Interviewer: The target is a GIY-YIG nuclease family protein from Phocaeicola: MLKEEHWSRLIKYLDKDNNDISPEINSIPDNKGGVYIFFIVGPTLPFIERYIAYIGRAQSTPYQNIRKRVKEYLRESNKVNGRHKIVELFKHWKDYLYLMYFECEDNERIVQLEGYLIHSILPPFNDDIPYKIEIKTPQKAF

The starting design is a 79-residue minibinder: NSDREEFLKLFLEAIKDLYPKEDFAEVERILRRMVNSKSSSEFFKFIRELRNKSPNAREFRRRYKDFIHNFTRLRKKRQ

Co-folded model of the target and the binder:
């Protein structure tokens, strides 16, 4: 590869009324997977301007991509049996959620990058990883 | 400010028994630098330092994640 890949700009997750997915989410390309980060921007910790709350990935497949995957979180947050930490993230913070993403076509690289970021950052709303994985980060991912 | 000192005090109480006594001064120094971080990148750097210094990294991760989850919720409720 190698075209230089970039993290996106920060995108508000919900619209101005905080009821529906922001129009800015529809600007995310719908043909690639990658890694994304949910940030809380607002009154969280006294010494951090934006707090990394959750890190996830979307596969690059005909049926899954970043745009599709990130939209699923709002629907999941409204379900009785949604993942507890996602439900809690949205219950308390949905109006303050922002997103950045990094597109990638290589699903092995996507898994490696997500794992590296979760292990390095320990986002509070991710579930625990059952064991420590030594994941080699592609040198040019950072 | 008092919010940074509150975080430091509560977080130290949550993790200090993971460390031998001879490390307490250094752990507290790392915590003080952490609460004076000016970016998320700096903050997470210090969290990784604390984890790596802990003899029980798995338990550190569990305590840290639970603490952050609860602390951020309680701060929002007090708004």
């Amino acid at each position: 590869m190698l075209k230089e890949e970039h993290w996106s700009r920060l995108i508000k997750y919900l619209d101005k009324d905080n009821n529906d997915i922001s129009p800015e989410i529809n600007s995310i390309p719908d043909n690639k997977g990658g890694v994304y980060i949910f940030f809380i921007v607002g009154p969280t910790l006294p010494f951090i301007e934006r707090y990394i709350a959750y890190i996830g990935r979307a596969q690059s497949t005909p049926y899954q991509n970043i745009r599709k995957r990130v939209k699923e979180y709002l629907r999941e947050s409204n379900k009785v049996n949604g993942r507890h930490k996602i439900v809690e993230l949205f219950k308390h913070w949905k109006d303050y959620l922002y997103l950045m993403y990094f597109e990638c076509e290589d699903n092995e690289r996507i898994v490696q990058l997500e794992g590296y970021l979760i292990h390095s950052i320990l986002p509070p709303f991710n579930d625990d990883i059952p064991y420590k994985i030594e994941i080699k980060t592609p040198q040019k991912a950072f | 400010n008092s919010d940074r000192e509150e975080f430091l005090k509560l977080f130290l109480e949550a993790i200090k028994d993971l460390y031998p006594k001879e490390d307490f001064a250094e752990v507290e120094r790392i915590l003080r630098r952490m609460v004076n971080s000016k970016s998320s990148s700096e903050f997470f750097k210090f969290i990784r330092e604390l984890r790596n210094k802990s003899p029980n990294a798995r338990e550190f991760r569990r305590r840290y994640k639970d603490f952050i989850h609860n602390f951020t919720r309680l701060r929002k409720k007090r708004q």

What is the site like?

Designer: It is largely hydrophobic, taking in the target's loop from Pro43 to Ile48, nearby Arg50, Tyr51 and Ile52, a helical patch at His92 and Trp93, and another loop around Leu122. Structures and binding changes alike reflect a model's assessment of each variant, not measurements. The starting design has no reliable predicted placement on the target.

Interviewer: I'm curious whether the first step, Ser40Glu with Lys65Thr, leaves the target bound more firmly.

Designer: Yes, far more firmly, the model predicts, so both mutations are kept. The binder now has a defined placement. Its Glu40, on helix 3, forms a salt bridge with target Arg50, while its Thr65, on helix 4, rests against target Pro124. Charge pairing and a compact side chain beside proline could each contribute.

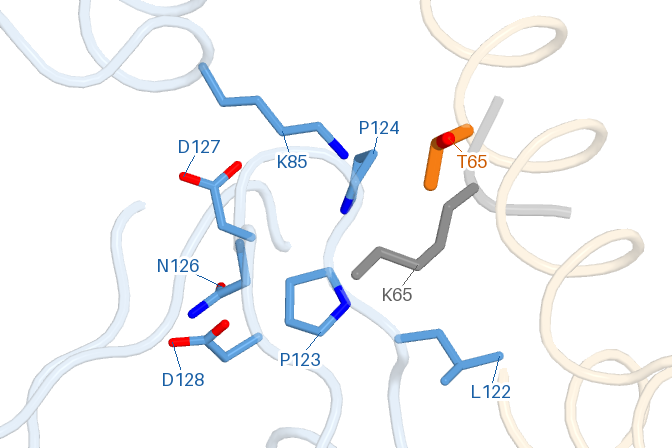
Lys65Thr near target Leu122, Pro123 and Pro124, with the old side chain gray, the new one orange and target residues blue. Each close-up shows one of several predicted models, with close polar atoms joined by dashes; some don't hold up in repeat predictions, and the text doesn't count them.

Interviewer: Do Phe60Tyr and Phe71Ile make it a weaker binder?

Designer: Yes, far weaker in the prediction, so neither stays. On helix 4, Phe60 only grazes target Leu122, while Phe71 lies against target Leu45 and Pro46. After the mutations the binder cannot be placed reliably, so contacts can't tell us whether the added hydroxyl or the lost ring matters more.

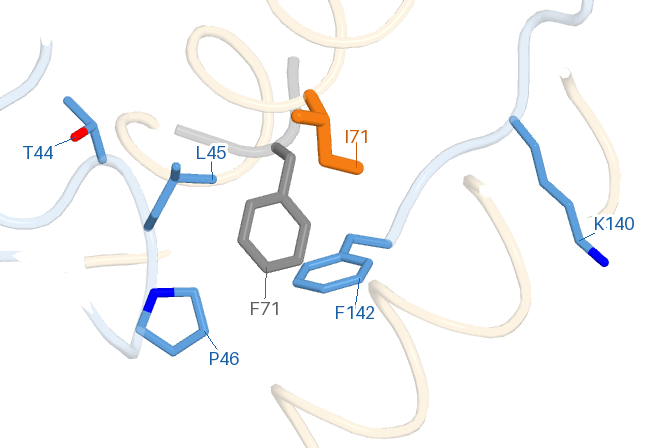
Phe71Ile beside target Thr44, Leu45 and Pro46.

Interviewer: Say whether Phe43Asn with Thr72Val hurts or helps binding.

Designer: It hurts predicted binding badly and is dropped. The binder's Phe43, on helix 3, meets target Leu45, Phe47 and Ile48, and its Thr72, on helix 4, meets target Thr44, Leu45 and Trp93. The variant has no dependable placement. Small, polar asparagine seems a poor match for three hydrophobic neighbors, though valine may share the blame.

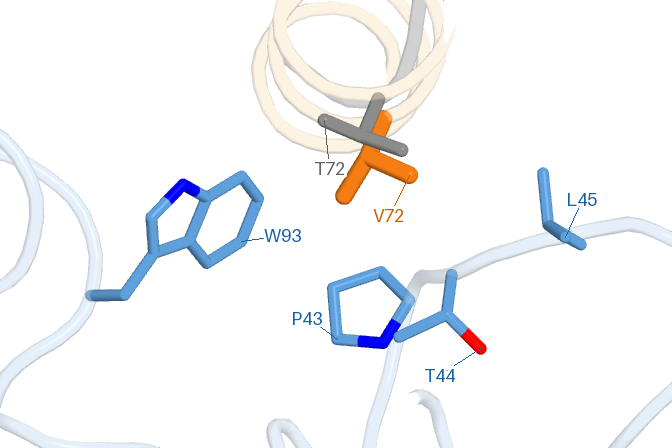
Thr72Val among target Thr44, Leu45 and Trp93.

Interviewer: True or false: relative to the best design so far, Arg73Leu would favor binding.

Designer: True, by a large predicted margin, and it carries forward. Arginine at this helix 4 position touches target His92, whereas leucine reaches Trp93 as well. The binder's Arg75 also gains a hydrogen bond to the backbone of target Leu45. An uncharged, hydrophobic side chain probably sits more comfortably against the two rings.

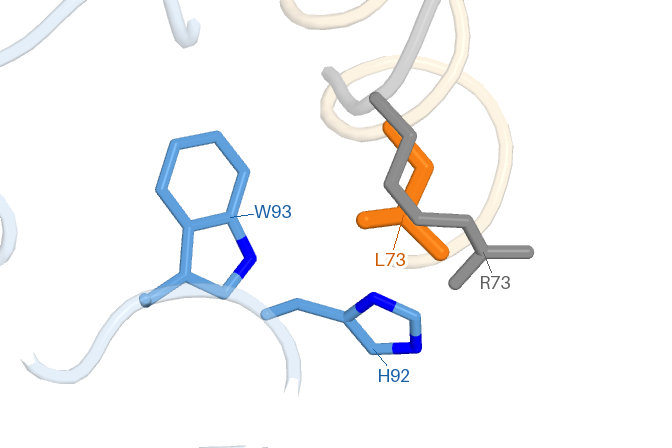
Arg73Leu beside target His92 and Trp93.

Interviewer: Do Phe71Tyr and Thr72Met leave the target held more firmly?

Designer: Yes, the modelled hold is firmer, and both stay. Tyr71 keeps phenylalanine's contacts with target Leu45 and Pro46. Met72 retains target Thr44 and Trp93 and adds Ile40 and Tyr51, suggesting that a longer hydrophobic side chain fills room threonine leaves empty. The binder's Phe43, Ile68 and Arg75 gain contacts too, and neither mutation can take sole credit.

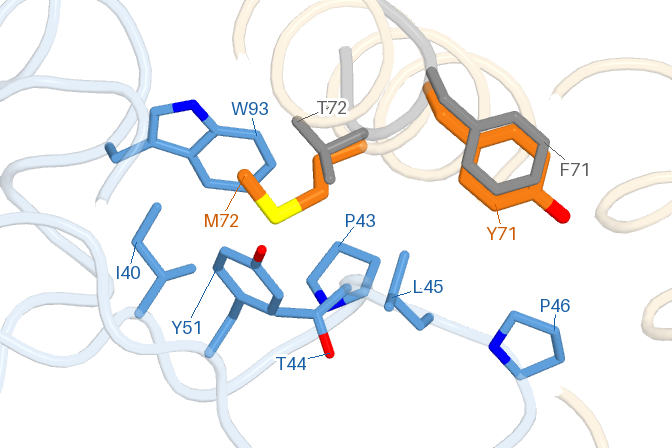
Thr72Met and Phe71Tyr with target Ile40, Leu45, Pro46, Tyr51 and Trp93.

Interviewer: I wonder whether Phe7Arg weakens the binder.

Designer: Yes, predicted binding is much weaker, so Phe7 remains. From helix 1, its ring leans on target Leu45 and Phe47. With arginine, the model no longer settles on a placement. This mutation comes alone, and the likely problem is putting a charge against two nonpolar side chains.

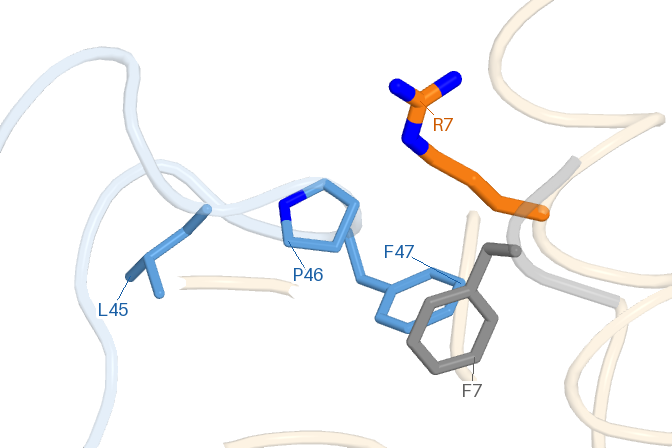
Phe7Arg beside target Leu45, Pro46 and Phe47.

Interviewer: Does Asp3Glu with Lys76Glu hurt or help?

Designer: It hurts in the prediction and is set aside. Either acid at position 3, on helix 1, touches target Pro46. On helix 4, Glu76 keeps lysine's contacts with target Pro43, Trp93 and Tyr96 but loses the hydrogen bond to the backbone of target His92. Glutamate's side chain cannot donate that bond, which may explain the decline.

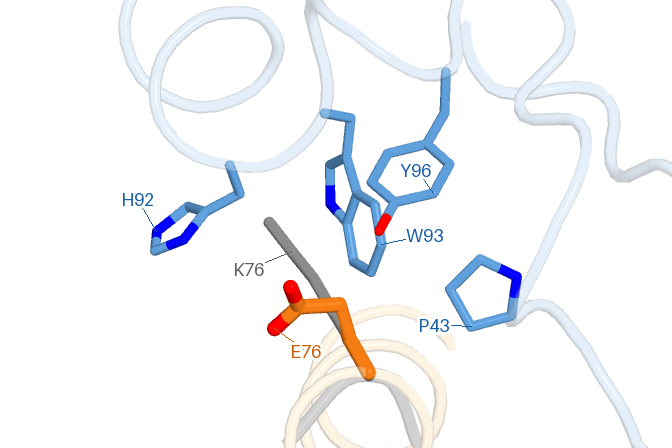
Lys76Glu among target Pro43, His92, Trp93 and Tyr96.

Interviewer: True or false: Arg58Val with Met72Gln would favor binding.

Designer: False; it is expected to disfavor binding, and neither is kept. On helix 4, Arg58 touches target Tyr131, while valine finds no lasting partner. Gln72 still meets target Thr44, Tyr51 and Trp93 but loses Ile40. Glutamine is about as long as methionine, so its polarity may be the drawback, though the lost arginine could also matter.

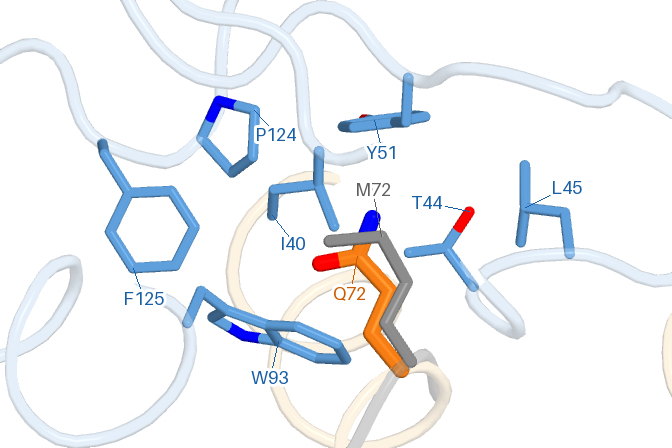
Met72Gln among target Ile40, Thr44, Tyr51 and Trp93.

Interviewer: Is the target bound more firmly with Phe7Thr and Lys76Phe?

Designer: No, far less firmly by prediction, so the best design so far stands. The variant lacks a trustworthy placement. It gives up both the ring against target Leu45 and Phe47 and the amine that bonds to target His92, and either loss might be responsible.

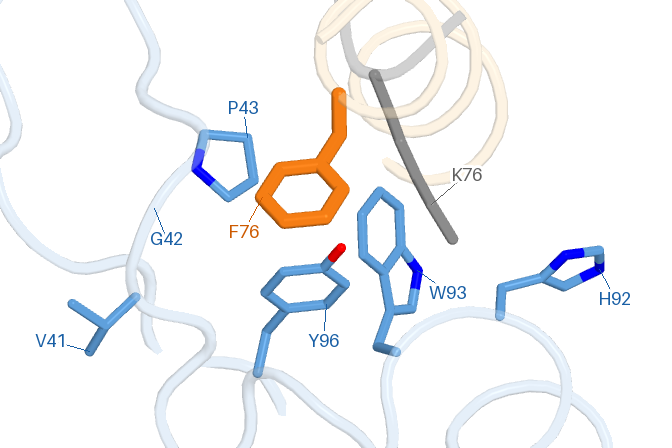
Lys76Phe near target Pro43, His92, Trp93 and Tyr96.

Interviewer: Might Val35Thr with Lys76Val make a weaker binder?

Designer: Yes, a much weaker one as modelled, and both are discarded. Val35, on helix 2, rests on target Phe47, which threonine hardly reaches. Val76 keeps only target Trp93, losing Pro43, Tyr96 and the His92 hydrogen bond, while neighboring contacts rearrange. Valine is probably too short to cover the surface that lysine spans.

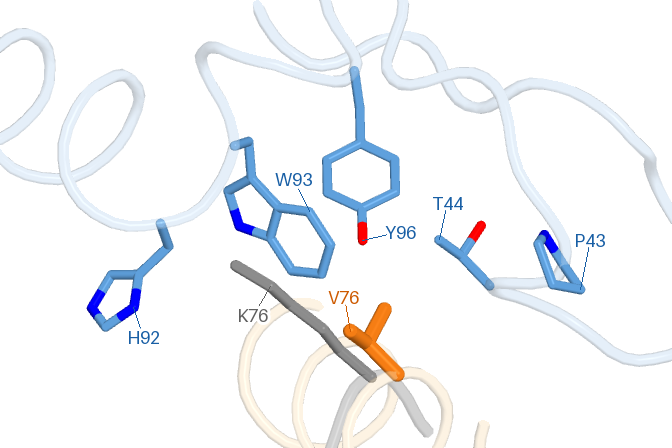
Lys76Val near target Pro43, His92, Trp93 and Tyr96.

Interviewer: Say whether Phe44Tyr with Met72Phe hurts or helps.

Designer: It helps predicted binding, and both carry forward. On helix 3, Tyr44 keeps target Ile52 and Ile121, gives up Tyr51 and adds a hydrogen bond to the Ile52 backbone. Phe72 keeps all of methionine's partners and adds target Leu45. The binder's His69 gains a hydrogen bond to the backbone of target Pro124, although some contacts lapse, including Leu73's with target Trp93. The new bonds and the larger hydrophobic ring plausibly outweigh those losses.

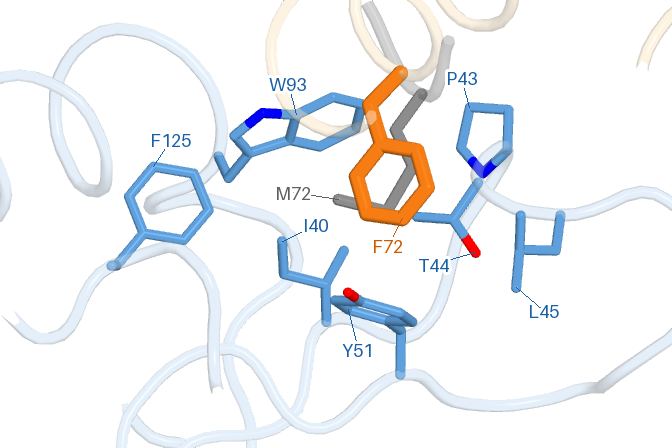
Met72Phe among target Ile40, Thr44, Leu45, Tyr51 and Trp93.

Interviewer: True or false: Phe60Ile with Lys76Phe would favor binding over the best design so far.

Designer: False; computed binding falls sharply, and neither stays. Phe60 now sits against target Leu122, a contact isoleucine fails to hold. Phe76 touches target Pro43 and Trp93 but loses Tyr96 and the His92 hydrogen bond. Hydrophobic bulk apparently doesn't reproduce what lysine does, although both mutations remove contacts.

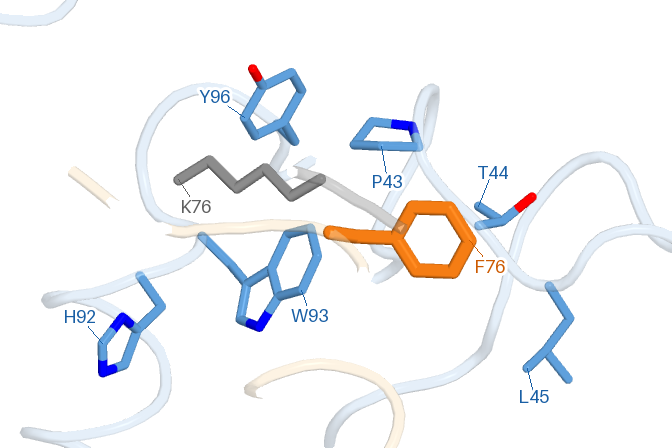
Lys76Phe with target Pro43, Thr44, His92, Trp93 and Tyr96.

Interviewer: I'm curious whether Val35Lys with Arg61Leu gives a firmer hold.

Designer: No, the predicted hold is far looser, so the pair is dropped. On helix 4, Leu61 keeps arginine's contact with target Leu122 and adds Ile129 and Tyr131. But Lys35 only brushes target Phe47, and the binder's Glu40 loses its salt bridge to target Arg50. The added contacts seem unable to make up for those disrupted.

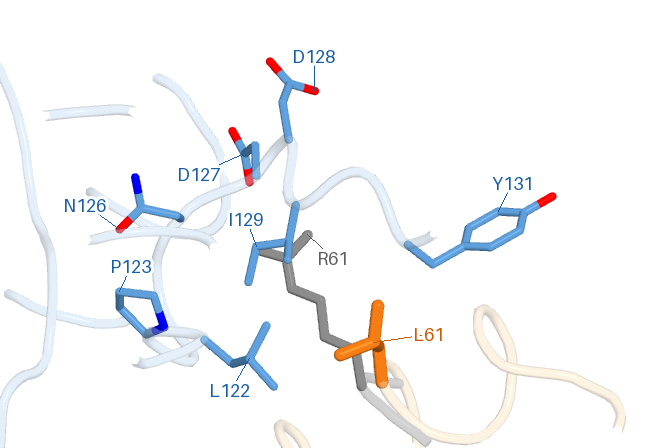
Arg61Leu near target Leu122, Ile129 and Tyr131.

Interviewer: Does Arg75Glu make this a weaker binder?

Designer: Yes, far weaker according to the model, so Arg75 stays. From helix 4, it lies against target Pro43 and Pro46 and hydrogen-bonds to the backbone of target Thr44. Glutamate merely skims Pro43 and Thr44. With no other mutation involved, the likely explanation is that this loop suits arginine's reach and ability to donate hydrogen bonds.

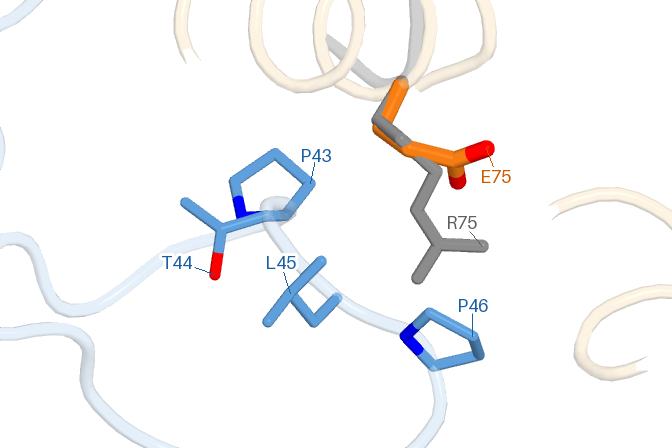
Arg75Glu beside target Pro43, Thr44, Leu45 and Pro46.

Interviewer: Do Asp3Ala and Phe7Lys hurt or help?

Designer: They hurt predicted binding greatly and are not kept. Ala3 loses target Pro46, and Lys7 touches target Pro46 and Phe47 instead of Leu45 and Phe47. The binder shifts, bringing its Arg61 near target Lys85, another positive charge. As with arginine, a charged residue at position 7 seems a poor substitute for the ring.

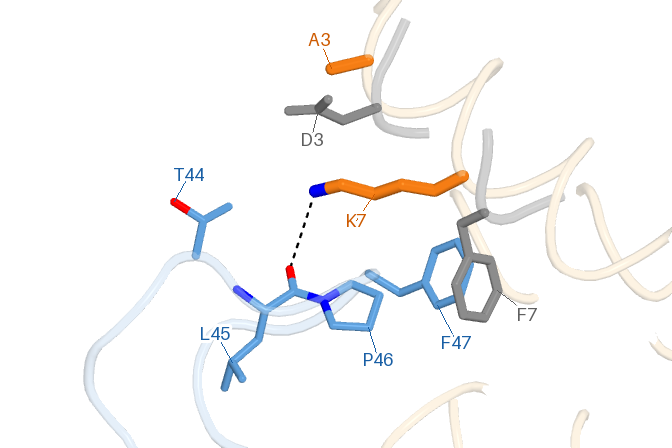
Phe7Lys and Asp3Ala beside target Leu45, Pro46 and Phe47.

Interviewer: True or false: Val35Phe with Glu40Phe would favor binding.

Designer: False; it is predicted to disfavor binding strongly, and both are left out. Phe35 still touches target Phe47, while Phe40 trades the salt bridge with target Arg50 for contacts with target Ile48 and Ile52. The binder's His69 hydrogen bond and its Phe60 contact also disappear. The extra hydrophobic surface may be worth less than the interactions it displaces.

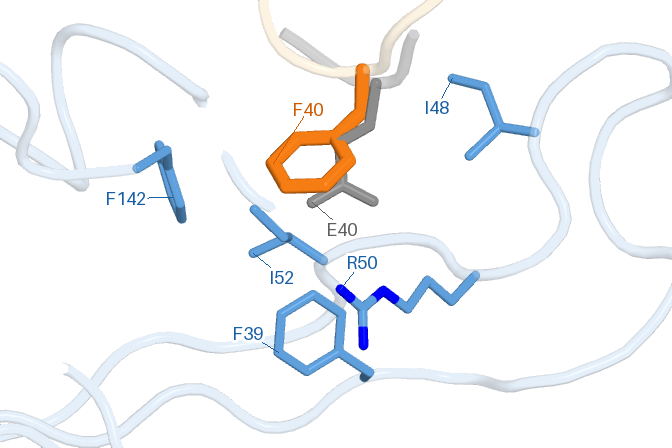
Glu40Phe near target Ile48, Arg50 and Ile52.

Interviewer: Which design comes out best overall?

Designer: The one carrying Ser40Glu, Phe44Tyr, Lys65Thr, Phe71Tyr, Thr72Phe and Arg73Leu. Its interface is confidently modelled, and its predicted binding is far better than the starting design's.

Its sequence is: NSDREEFLKLFLEAIKDLYPKEDFAEVERILRRMVNSKSESEFYKFIRELRNKSPNAREFRRRYTDFIHNYFLLRKKRQ

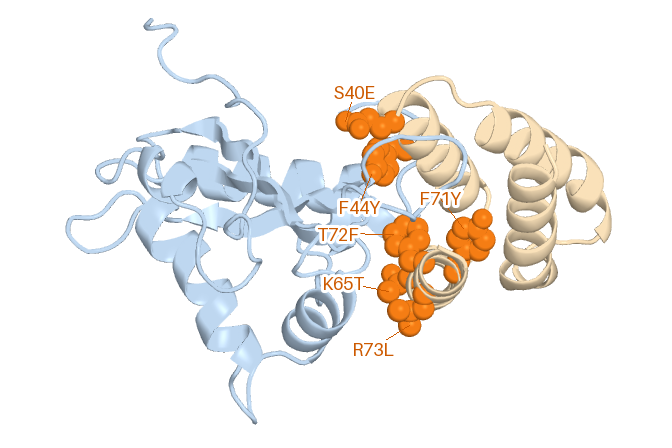
The whole final complex, with the target pale blue, the binder pale orange and side chains that differ from the start as orange spheres.

Interviewer: What does this target want from a binder?

Designer: The predictions favor hydrophobic cover for the target's Leu45 to Ile48 stretch, supplied by the binder's aromatic Phe7, Phe43 and Tyr71 and its compact Val35. They favor a large nonpolar residue at binder position 72, among target Ile40, Tyr51 and Trp93, and leucine over arginine at 73. The binder's Phe60 and Thr65 cover target Leu122 and Pro124.

Around that core, they favor an acid at binder position 40 facing target Arg50, and hydrogen bond donors that reach the target's backbone, as Tyr44, Arg75 and Lys76 do. The evidence is cleanest for Phe7, Leu73 and Arg75, since the other positions change only in pairs. The predictions argue against polar or charged replacements in the hydrophobic patch, acids at 75 or 76, and trading a salt bridge or backbone hydrogen bond for hydrophobic bulk.